User: The target is a peptidyl-tRNA hydrolase from unclassified Klosneuvirinae: MEKPIVQYLIVNSDLNMGKGKIASQIGHCVNEITERIIISAYESKKPPEYYSTYMKWKMHGSAKIVLKASGEKLQELMKLDHCIPVYDAGKTQIEAGSLTCIGFYPSSEIGVLLKDLKLL

The starting binder is a nanobody: EVQLVESGGGLVQPGGSLRLSCTTSTSLSSLIYMGWYRQAPGKQRELVASINNGGIPRYADSMKGRFTISRDNARNTVFLEMNNLTTEDTAVYYCNAYELGEDNELDAYWGQGTQVTVSS

Predicted starting complex, target first:
Amino acid sequence: MEKPIVQYLIVNSDLNMGKGKIASQIGHCVNEITERIIISAYESKKPPEYYSTYMKWKMHGSAKIVLKASGEKLQELMKLDHCIPVYDAGKTQIEAGSLTCIGFYPSSEIGVLLKDLKLL
Amino acid sequence: EVQLVESGGGLVQPGGSLRLSCTTSTSLSSLIYMGWYRQAPGKQRELVASINNGGIPRYADSMKGRFTISRDNARNTVFLEMNNLTTEDTAVYYCNAYELGEDNELDAYWGQGTQVTVSS
């Protein structure tokens, strides 16, 4: 049977964020990813392959798994394709736009690279 | 390990109705997703309908308006109501569920299938 498609989101565990802040940062990440996928498909004569994966994911429950990792690990993972970072808007100035989380486009393949990370 | 048991299949005339049931060995709230799939002779297995743990249903375009998926948490059962059946609906219908696994991936479970035959 086909492998399940999952959207993975990874929160920076080095930052002292409350539950509400974490939730809003994850929301920003999901929204940005969704917008990019839909806009790219709408503007393309030939929709990209990740659009068909996204549509299939949407039909199969839109599963999301939220993990945590160090800021250093997030920096490494950001080098992978279809990874979207979220930075603090900077009103608190903890760092010049601290990296709060990253998220991946829905995928059936990326989970193997994330198997050792901890659940949030 | 999650066990899924389908029931409710059978022979029905065109235009008729049938209700399939899928009973799980665990609480429905512990499953991220449940879905109904079907496979007709010589065809690939295809999604019919799905419902997530929040009760949000999704339907394949060809089933829209004729089929309804629902859940009864108290009975650990997911239903597929099928109306206005045609011979093209003849297939083995399978129940499917996802659960979060140990490696940050989803584990998929399948029932044995129940035969639906639409014939005059």

Where do they meet?

Expert: With each chain numbered sequentially, the nanobody's CDR1, CDR2 and framework gather around target Lys58 to Ala63, where a helix runs into a loop. CDR3 reaches target Pro4 and Val6, strand residues Tyr8, Ile65 and Leu67, and the stretch from Gly111 to Leu119. All structures and binding outcomes here are computed, not measured. Each candidate is built on the incumbent, the best design so far, and compared with it.

User: What does p.Tyr98Ser do in the binder's CDR3?

Expert: Tyr98 rests against target Pro4. The replacement brings a large predicted loss, with no reliable placement of the nanobody. Aromatic rings stack well on proline, and serine is probably too small to substitute.

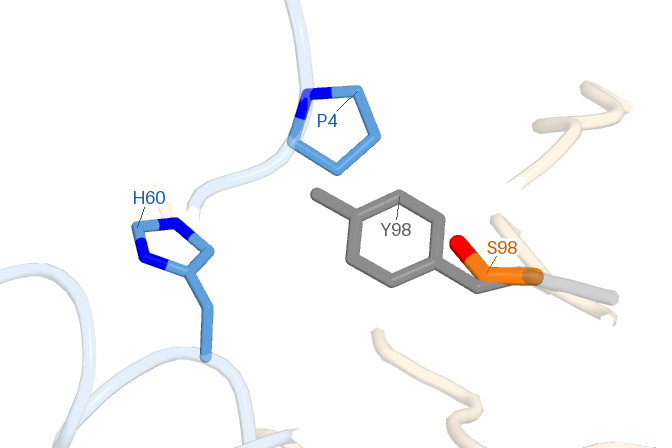
Binder p.Tyr98Ser beside target Pro4 and His60, with the old side chain gray, the new one orange and target residues blue. These views use one predicted model apiece and draw its polar contacts as dashes; only those that persist from model to model count as bonds in the text.

User: And p.Leu106Ile, in the same loop?

Expert: Leu106 lies against target Pro4 and Val6. Computed binding goes down sharply, and the complex is too uncertain to show contacts. Isoleucine is similarly hydrophobic but branches nearer the backbone, so shape seems to matter.

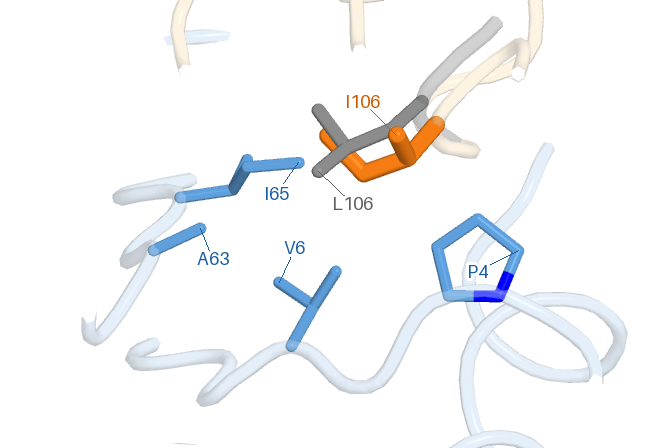
Binder p.Leu106Ile with target Pro4, Val6, Ala63 and Ile65.

User: What about p.Asn104Asp together with p.Leu106Ile?

Expert: In CDR3, Asn104 touches target Leu67 and hydrogen-bonds to the backbone of Leu114, Lys115 and Leu117, while its own backbone bonds to Tyr8. Leu106 meets target Pro4 and Val6. Predicted binding is greatly reduced, and no dependable pose emerges. Since p.Leu106Ile does that alone, aspartate's share is unknown.

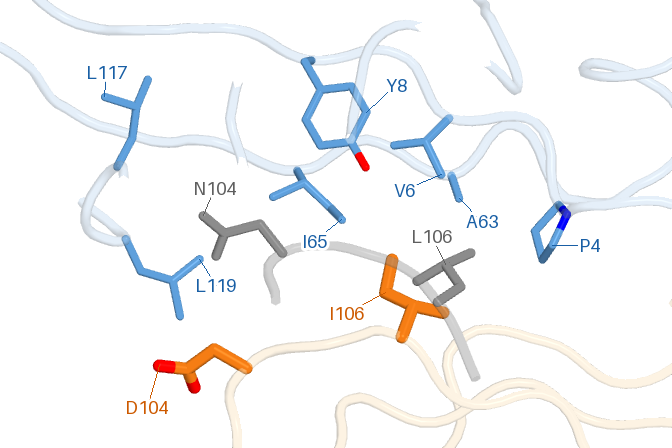
Binder p.Asn104Asp and p.Leu106Ile, laid onto the earlier pose, with target Pro4, Val6, Tyr8 and Leu117.

User: How does p.Tyr33Gln fare in CDR1?

Expert: Tyr33 covers target His60 and Gly61 at the helix end. The modelled interface deteriorates severely. There is no trustworthy pose to explain why, though glutamine may give up the ring's contacts without supplying a well-placed alternative.

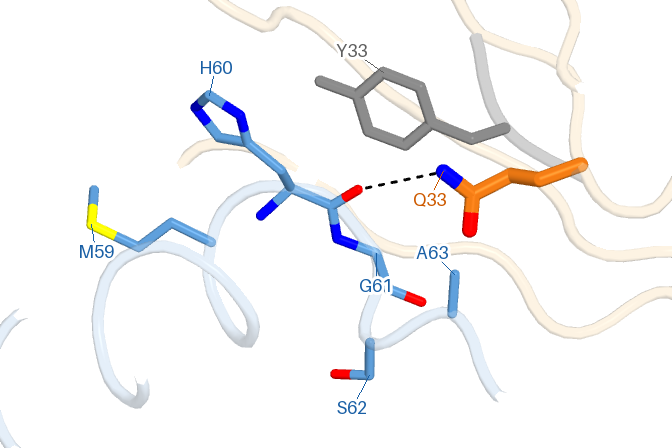
Binder p.Tyr33Gln beside target Met59 through Ala63.

User: And p.Tyr33Asn?

Expert: This removes the same ring from target His60 and Gly61. It gives a predicted gain and becomes the incumbent. Asn33 hydrogen-bonds to the His60 backbone, while binder Ser50 and Arg58 settle against target His60 and Lys58, respectively. One carbon shorter than glutamine, asparagine plausibly holds its amide at a better distance from that backbone.

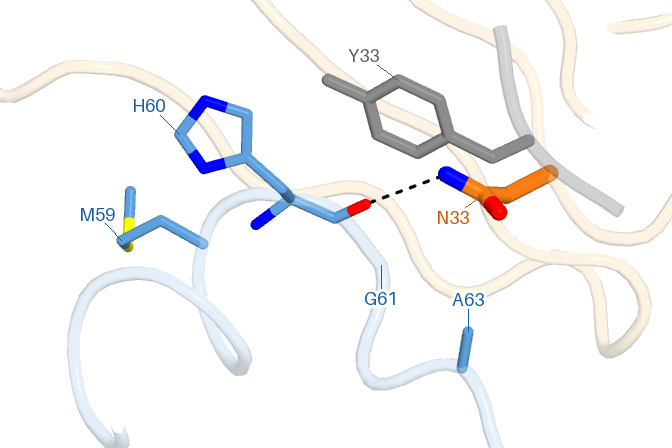
Binder p.Tyr33Asn with target Met59, His60, Gly61 and Ala63.

User: What happens with p.Ile32Phe plus p.Asp103Asn?

Expert: Ile32 in CDR1 contacts target Ala63, and Asp103 in CDR3 grazes target Gly111 and Lys115. The pair is predicted to boost binding, and both are carried forward. Phe32 reaches target Ile65, and Asn103 lies against Lys115. The larger ring may suit the hydrophobic strand surface, but neither replacement can be credited separately.

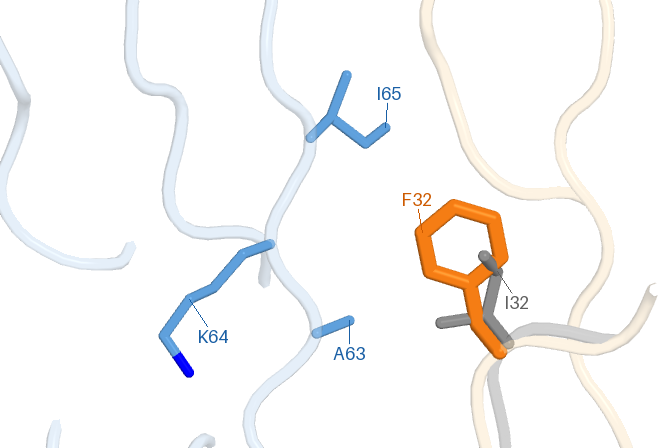
Binder p.Ile32Phe with target Ala63, Lys64 and Ile65.

User: What about p.Glu105Gly in CDR3?

Expert: In the incumbent, Glu105 only brushes target Tyr8, Gly111 and Val112. Predicted binding is essentially unchanged, so glutamate stays. Glycine makes faint contact with target Tyr8 and Ile65. The side chain apparently contributes little in this design.

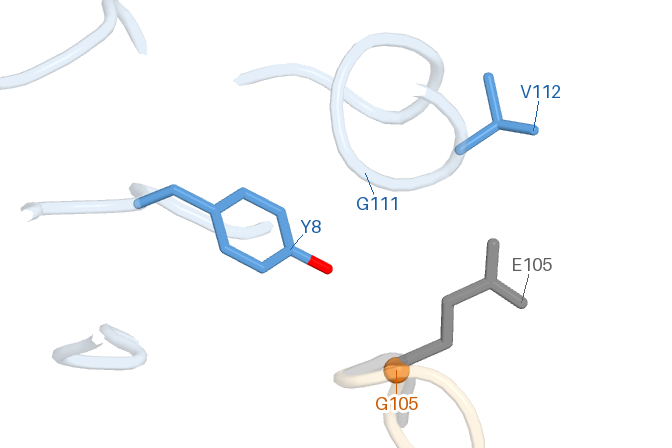
Binder p.Glu105Gly near target Tyr8, Gly111 and Val112.

User: And p.Tyr59Glu with p.Asn104Val?

Expert: Binder Tyr59 in CDR2 skims target Met59. Asn104 meets target Tyr8 and Leu67 and bonds to the backbone of Leu114 and Leu117. Computed binding goes down. Glu59 remains peripheral, while Val104 keeps the Tyr8 and Leu67 contacts and adds Lys115 and Leu119. Valine cannot supply the amide's bonds to the target backbone, a likely cost, although glutamate may also contribute.

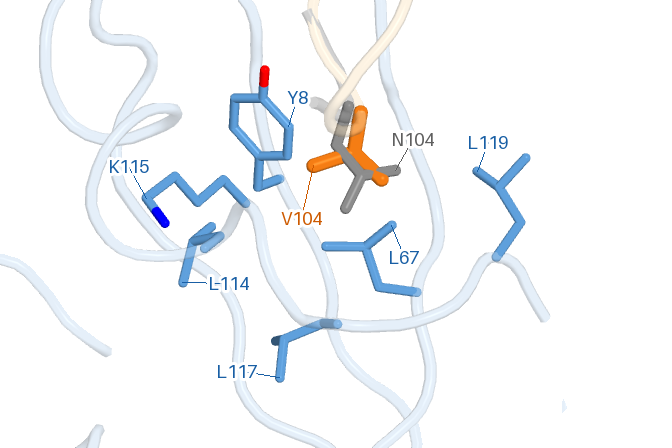
Binder p.Asn104Val among target Tyr8, Leu67, Leu114, Lys115, Leu117 and Leu119.

User: How about p.Asn52Gly with p.Leu106Met?

Expert: Asn52 in CDR2 touches target Gly61, and Leu106 now sits against target Pro4, Val6 and Ile65. The result is a predicted loss. Methionine keeps leucine's partners, but glycine has no stable contact. Binder Phe32 also leaves target Ile65, and Ser50 leaves target His60. Loosening around the target loop may be responsible, through either replacement.

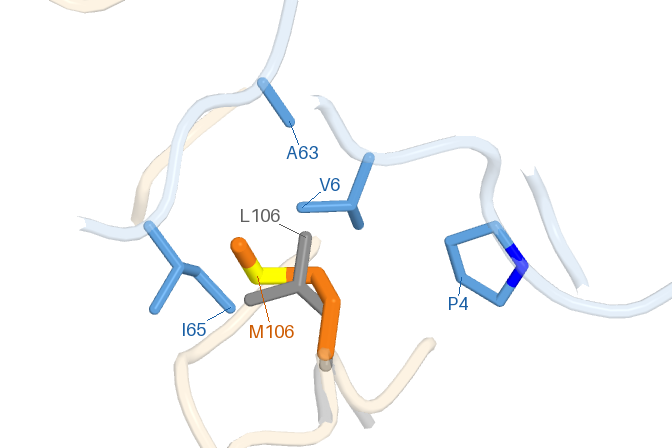
Binder p.Leu106Met with target Pro4, Val6, Ala63 and Ile65.

User: What do p.Ser50Leu and p.Tyr98Val do together?

Expert: Ser50 in CDR2 bonds to the backbone of target Met59 and touches His60, while Tyr98 meets target Pro4. This candidate is predicted to diminish binding. Leu50 still touches His60 but lacks the hydrogen bond, and Val98 has no lasting contact. Binder Asn33 and Asn52 lose their hold on target Gly61, as does framework Leu47 on His60. These losses seem to outweigh a new salt bridge from Glu105 to target Lys3.

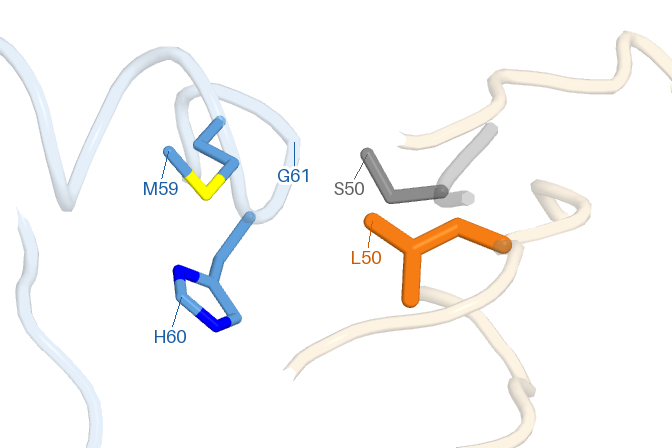
Binder p.Ser50Leu beside target Met59, His60 and Gly61.

User: And p.Ala108Thr in CDR3?

Expert: Ala108 has no consistent contact with the target. The modelled interface improves, making this the incumbent. Thr108 only grazes target Pro4, but elsewhere Phe32 gains target Ala63, Asn52 bonds to the target's Gly61 backbone, and Tyr98 reaches target His60 as Ser50 loses it. The benefit is probably indirect, perhaps a small shift in how the loops sit.

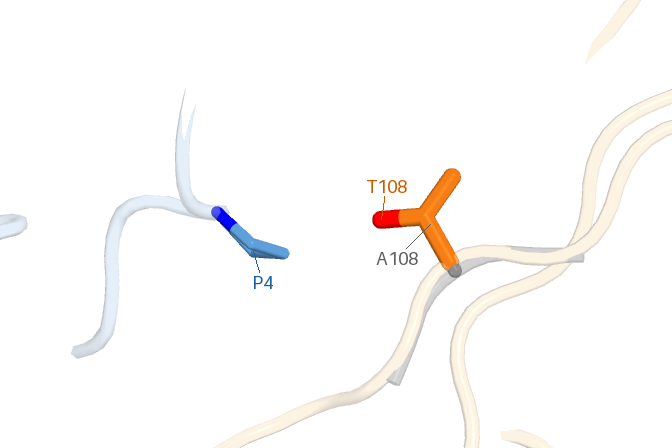
Binder p.Ala108Thr near target Pro4.

User: What does p.Tyr98His do?

Expert: Tyr98 now spans target Pro4 and His60. Predicted binding is reduced. His98 retains only Pro4, and binder Asn52 loses its bond to Gly61, although Ser50 and Leu100 pick up target His60 and Ile65, respectively. The smaller ring may be unable to bridge the gap.

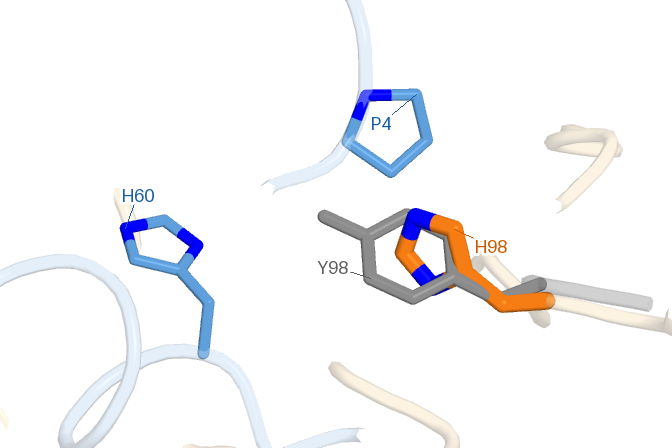
Binder p.Tyr98His with target Pro4 and His60.

User: How does p.Asn104Tyr fare?

Expert: Asn104 bonds to the backbone of target Leu114 and Leu117, besides meeting Tyr8 and Leu67. The modelled interface deteriorates. Tyrosine spreads over target Leu114, Lys115, Leu117 and Leu119 and keeps the Tyr8 and Leu117 bonds, but loses the bond to Leu114. Binder Leu100 and Leu106 part from target Leu119 and Ile65, respectively. The added bulk appears to disturb its neighbors while sacrificing a precise polar fit.

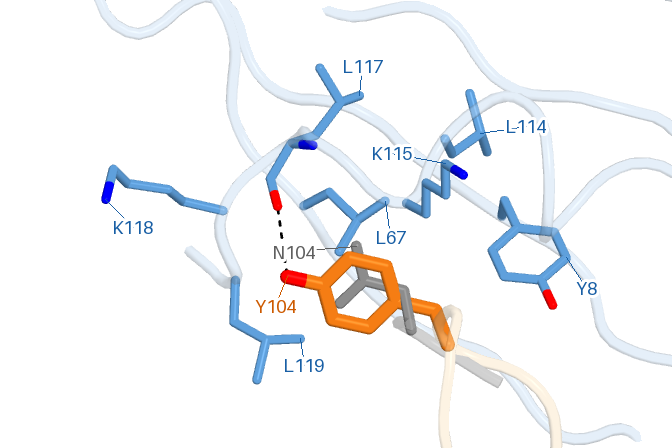
Binder p.Asn104Tyr among target Tyr8, Leu67, Leu114, Lys115, Leu117 and Leu119.

User: What about p.Tyr98Lys?

Expert: The ring touching target Pro4 and His60 gives way to a flexible, charged chain. Computed binding goes down. As with histidine, only Pro4 is retained and Asn52 loses its Gly61 bond, despite the same added contacts at binder Ser50 and Leu100. Length seems a poor substitute for a broad aromatic face.

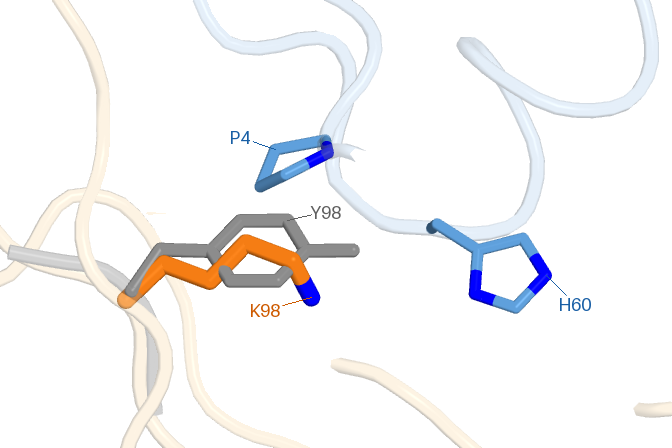
Binder p.Tyr98Lys with target Pro4 and His60.

User: And p.Tyr59Leu combined with p.Tyr98Lys?

Expert: Binder Tyr59 lightly contacts target Met59, while Tyr98 meets target Pro4 and His60. This is a predicted loss too. Leu59 stays marginal, and the other contacts change as they do with lysine alone, suggesting that position 98 accounts for the decline.

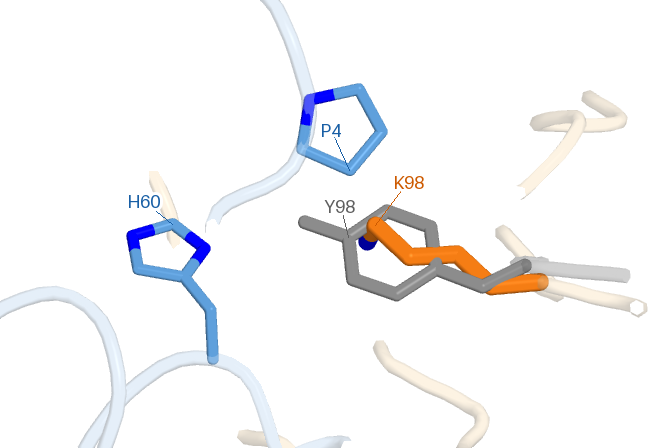
The p.Tyr98Lys replacement of this pair, beside target Pro4 and His60.

User: What happens with p.Tyr98Leu and p.Asn104Gly?

Expert: Tyr98 links target Pro4 and His60, and Asn104 engages target Tyr8, Leu67, Leu114 and Leu117. Predicted binding is greatly reduced, leaving no credible bound arrangement. Removing both ring and amide may deprive CDR3 of its anchors, and glycine may loosen the loop, but their shares cannot be separated.

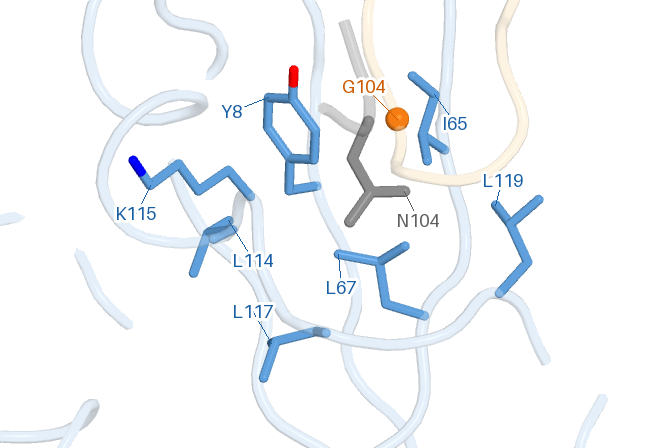
Binder p.Asn104Gly, laid onto the earlier pose, with target Tyr8, Leu67, Leu114 and Leu117.

User: How about p.Tyr59Met?

Expert: Binder Tyr59 sits at the fringe, just brushing target Met59. Computed binding stays about level, and the incumbent stands. The new methionine makes equally faint contact, which probably explains the lack of effect.

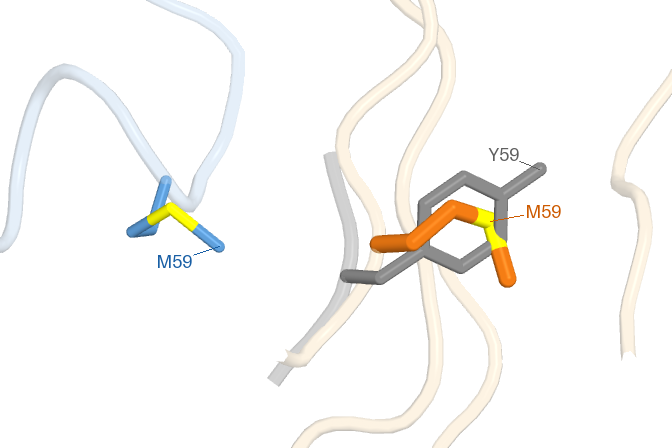
Binder p.Tyr59Met near target Met59.

User: And p.Leu100Ala in CDR3?

Expert: Leu100 leans on target Leu119. Shortening it is predicted to diminish binding. Alanine makes no persistent contact, presumably because its methyl group cannot reach that hydrophobic partner.

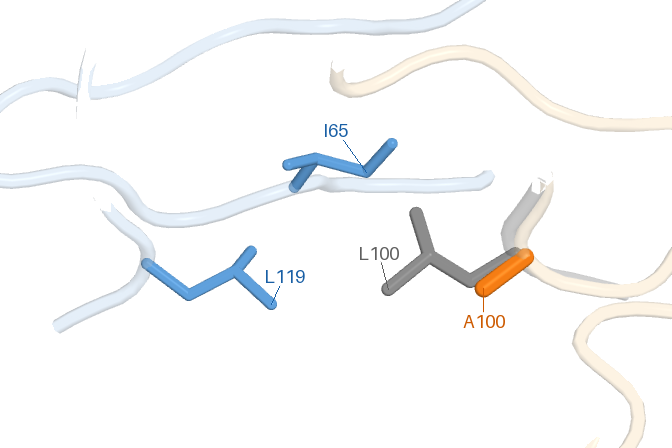
Binder p.Leu100Ala with target Ile65 and Leu119.

User: Which design comes out best overall?

Expert: The incumbent carrying p.Ile32Phe, p.Tyr33Asn, p.Asp103Asn and p.Ala108Thr shows a large predicted gain over the start, with a confidently modelled interface. Its sequence is: EVQLVESGGGLVQPGGSLRLSCTTSTSLSSLFNMGWYRQAPGKQRELVASINNGGIPRYADSMKGRFTISRDNARNTVFLEMNNLTTEDTAVYYCNAYELGENNELDTYWGQGTQVTVSS

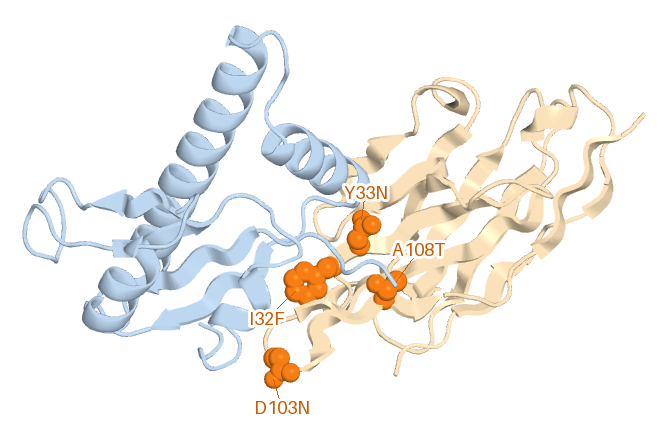
The whole final complex, with the target pale blue, the binder pale orange and side chains that differ from the start as orange spheres.

User: What does this target want from a binder?

Expert: The predictions favor compact polar side chains where the target offers its backbone: binder Ser50, Asn33 and Asn52 for target Met59, His60 and Gly61, respectively, and Asn104 for target Leu114 and Leu117. The evidence at 50 and 52 comes only from paired replacements.

They also favor well-fitted hydrophobic groups: Tyr98 across target Pro4 and His60, Leu106 on Pro4, Val6 and Ile65, Leu100 on Leu119, and Phe32 on Ala63 and Ile65. Phe32 shares its credit with Asn103, beside target Lys115, while Thr108 seems to help indirectly. Binder Tyr37, Leu47 and Arg58 line the target's Lys58 to His60 stretch but are untested. Positions 59 and 105 each tolerate a replacement, although Glu105 ends up in a salt bridge with target Lys3.

The predictions argue against replacing Tyr98, trimming Leu100, or placing glutamine at 33 or isoleucine at 106. They also disfavor trading Asn104's hydrogen bonds for bulk, even when the new side chain touches more of the target.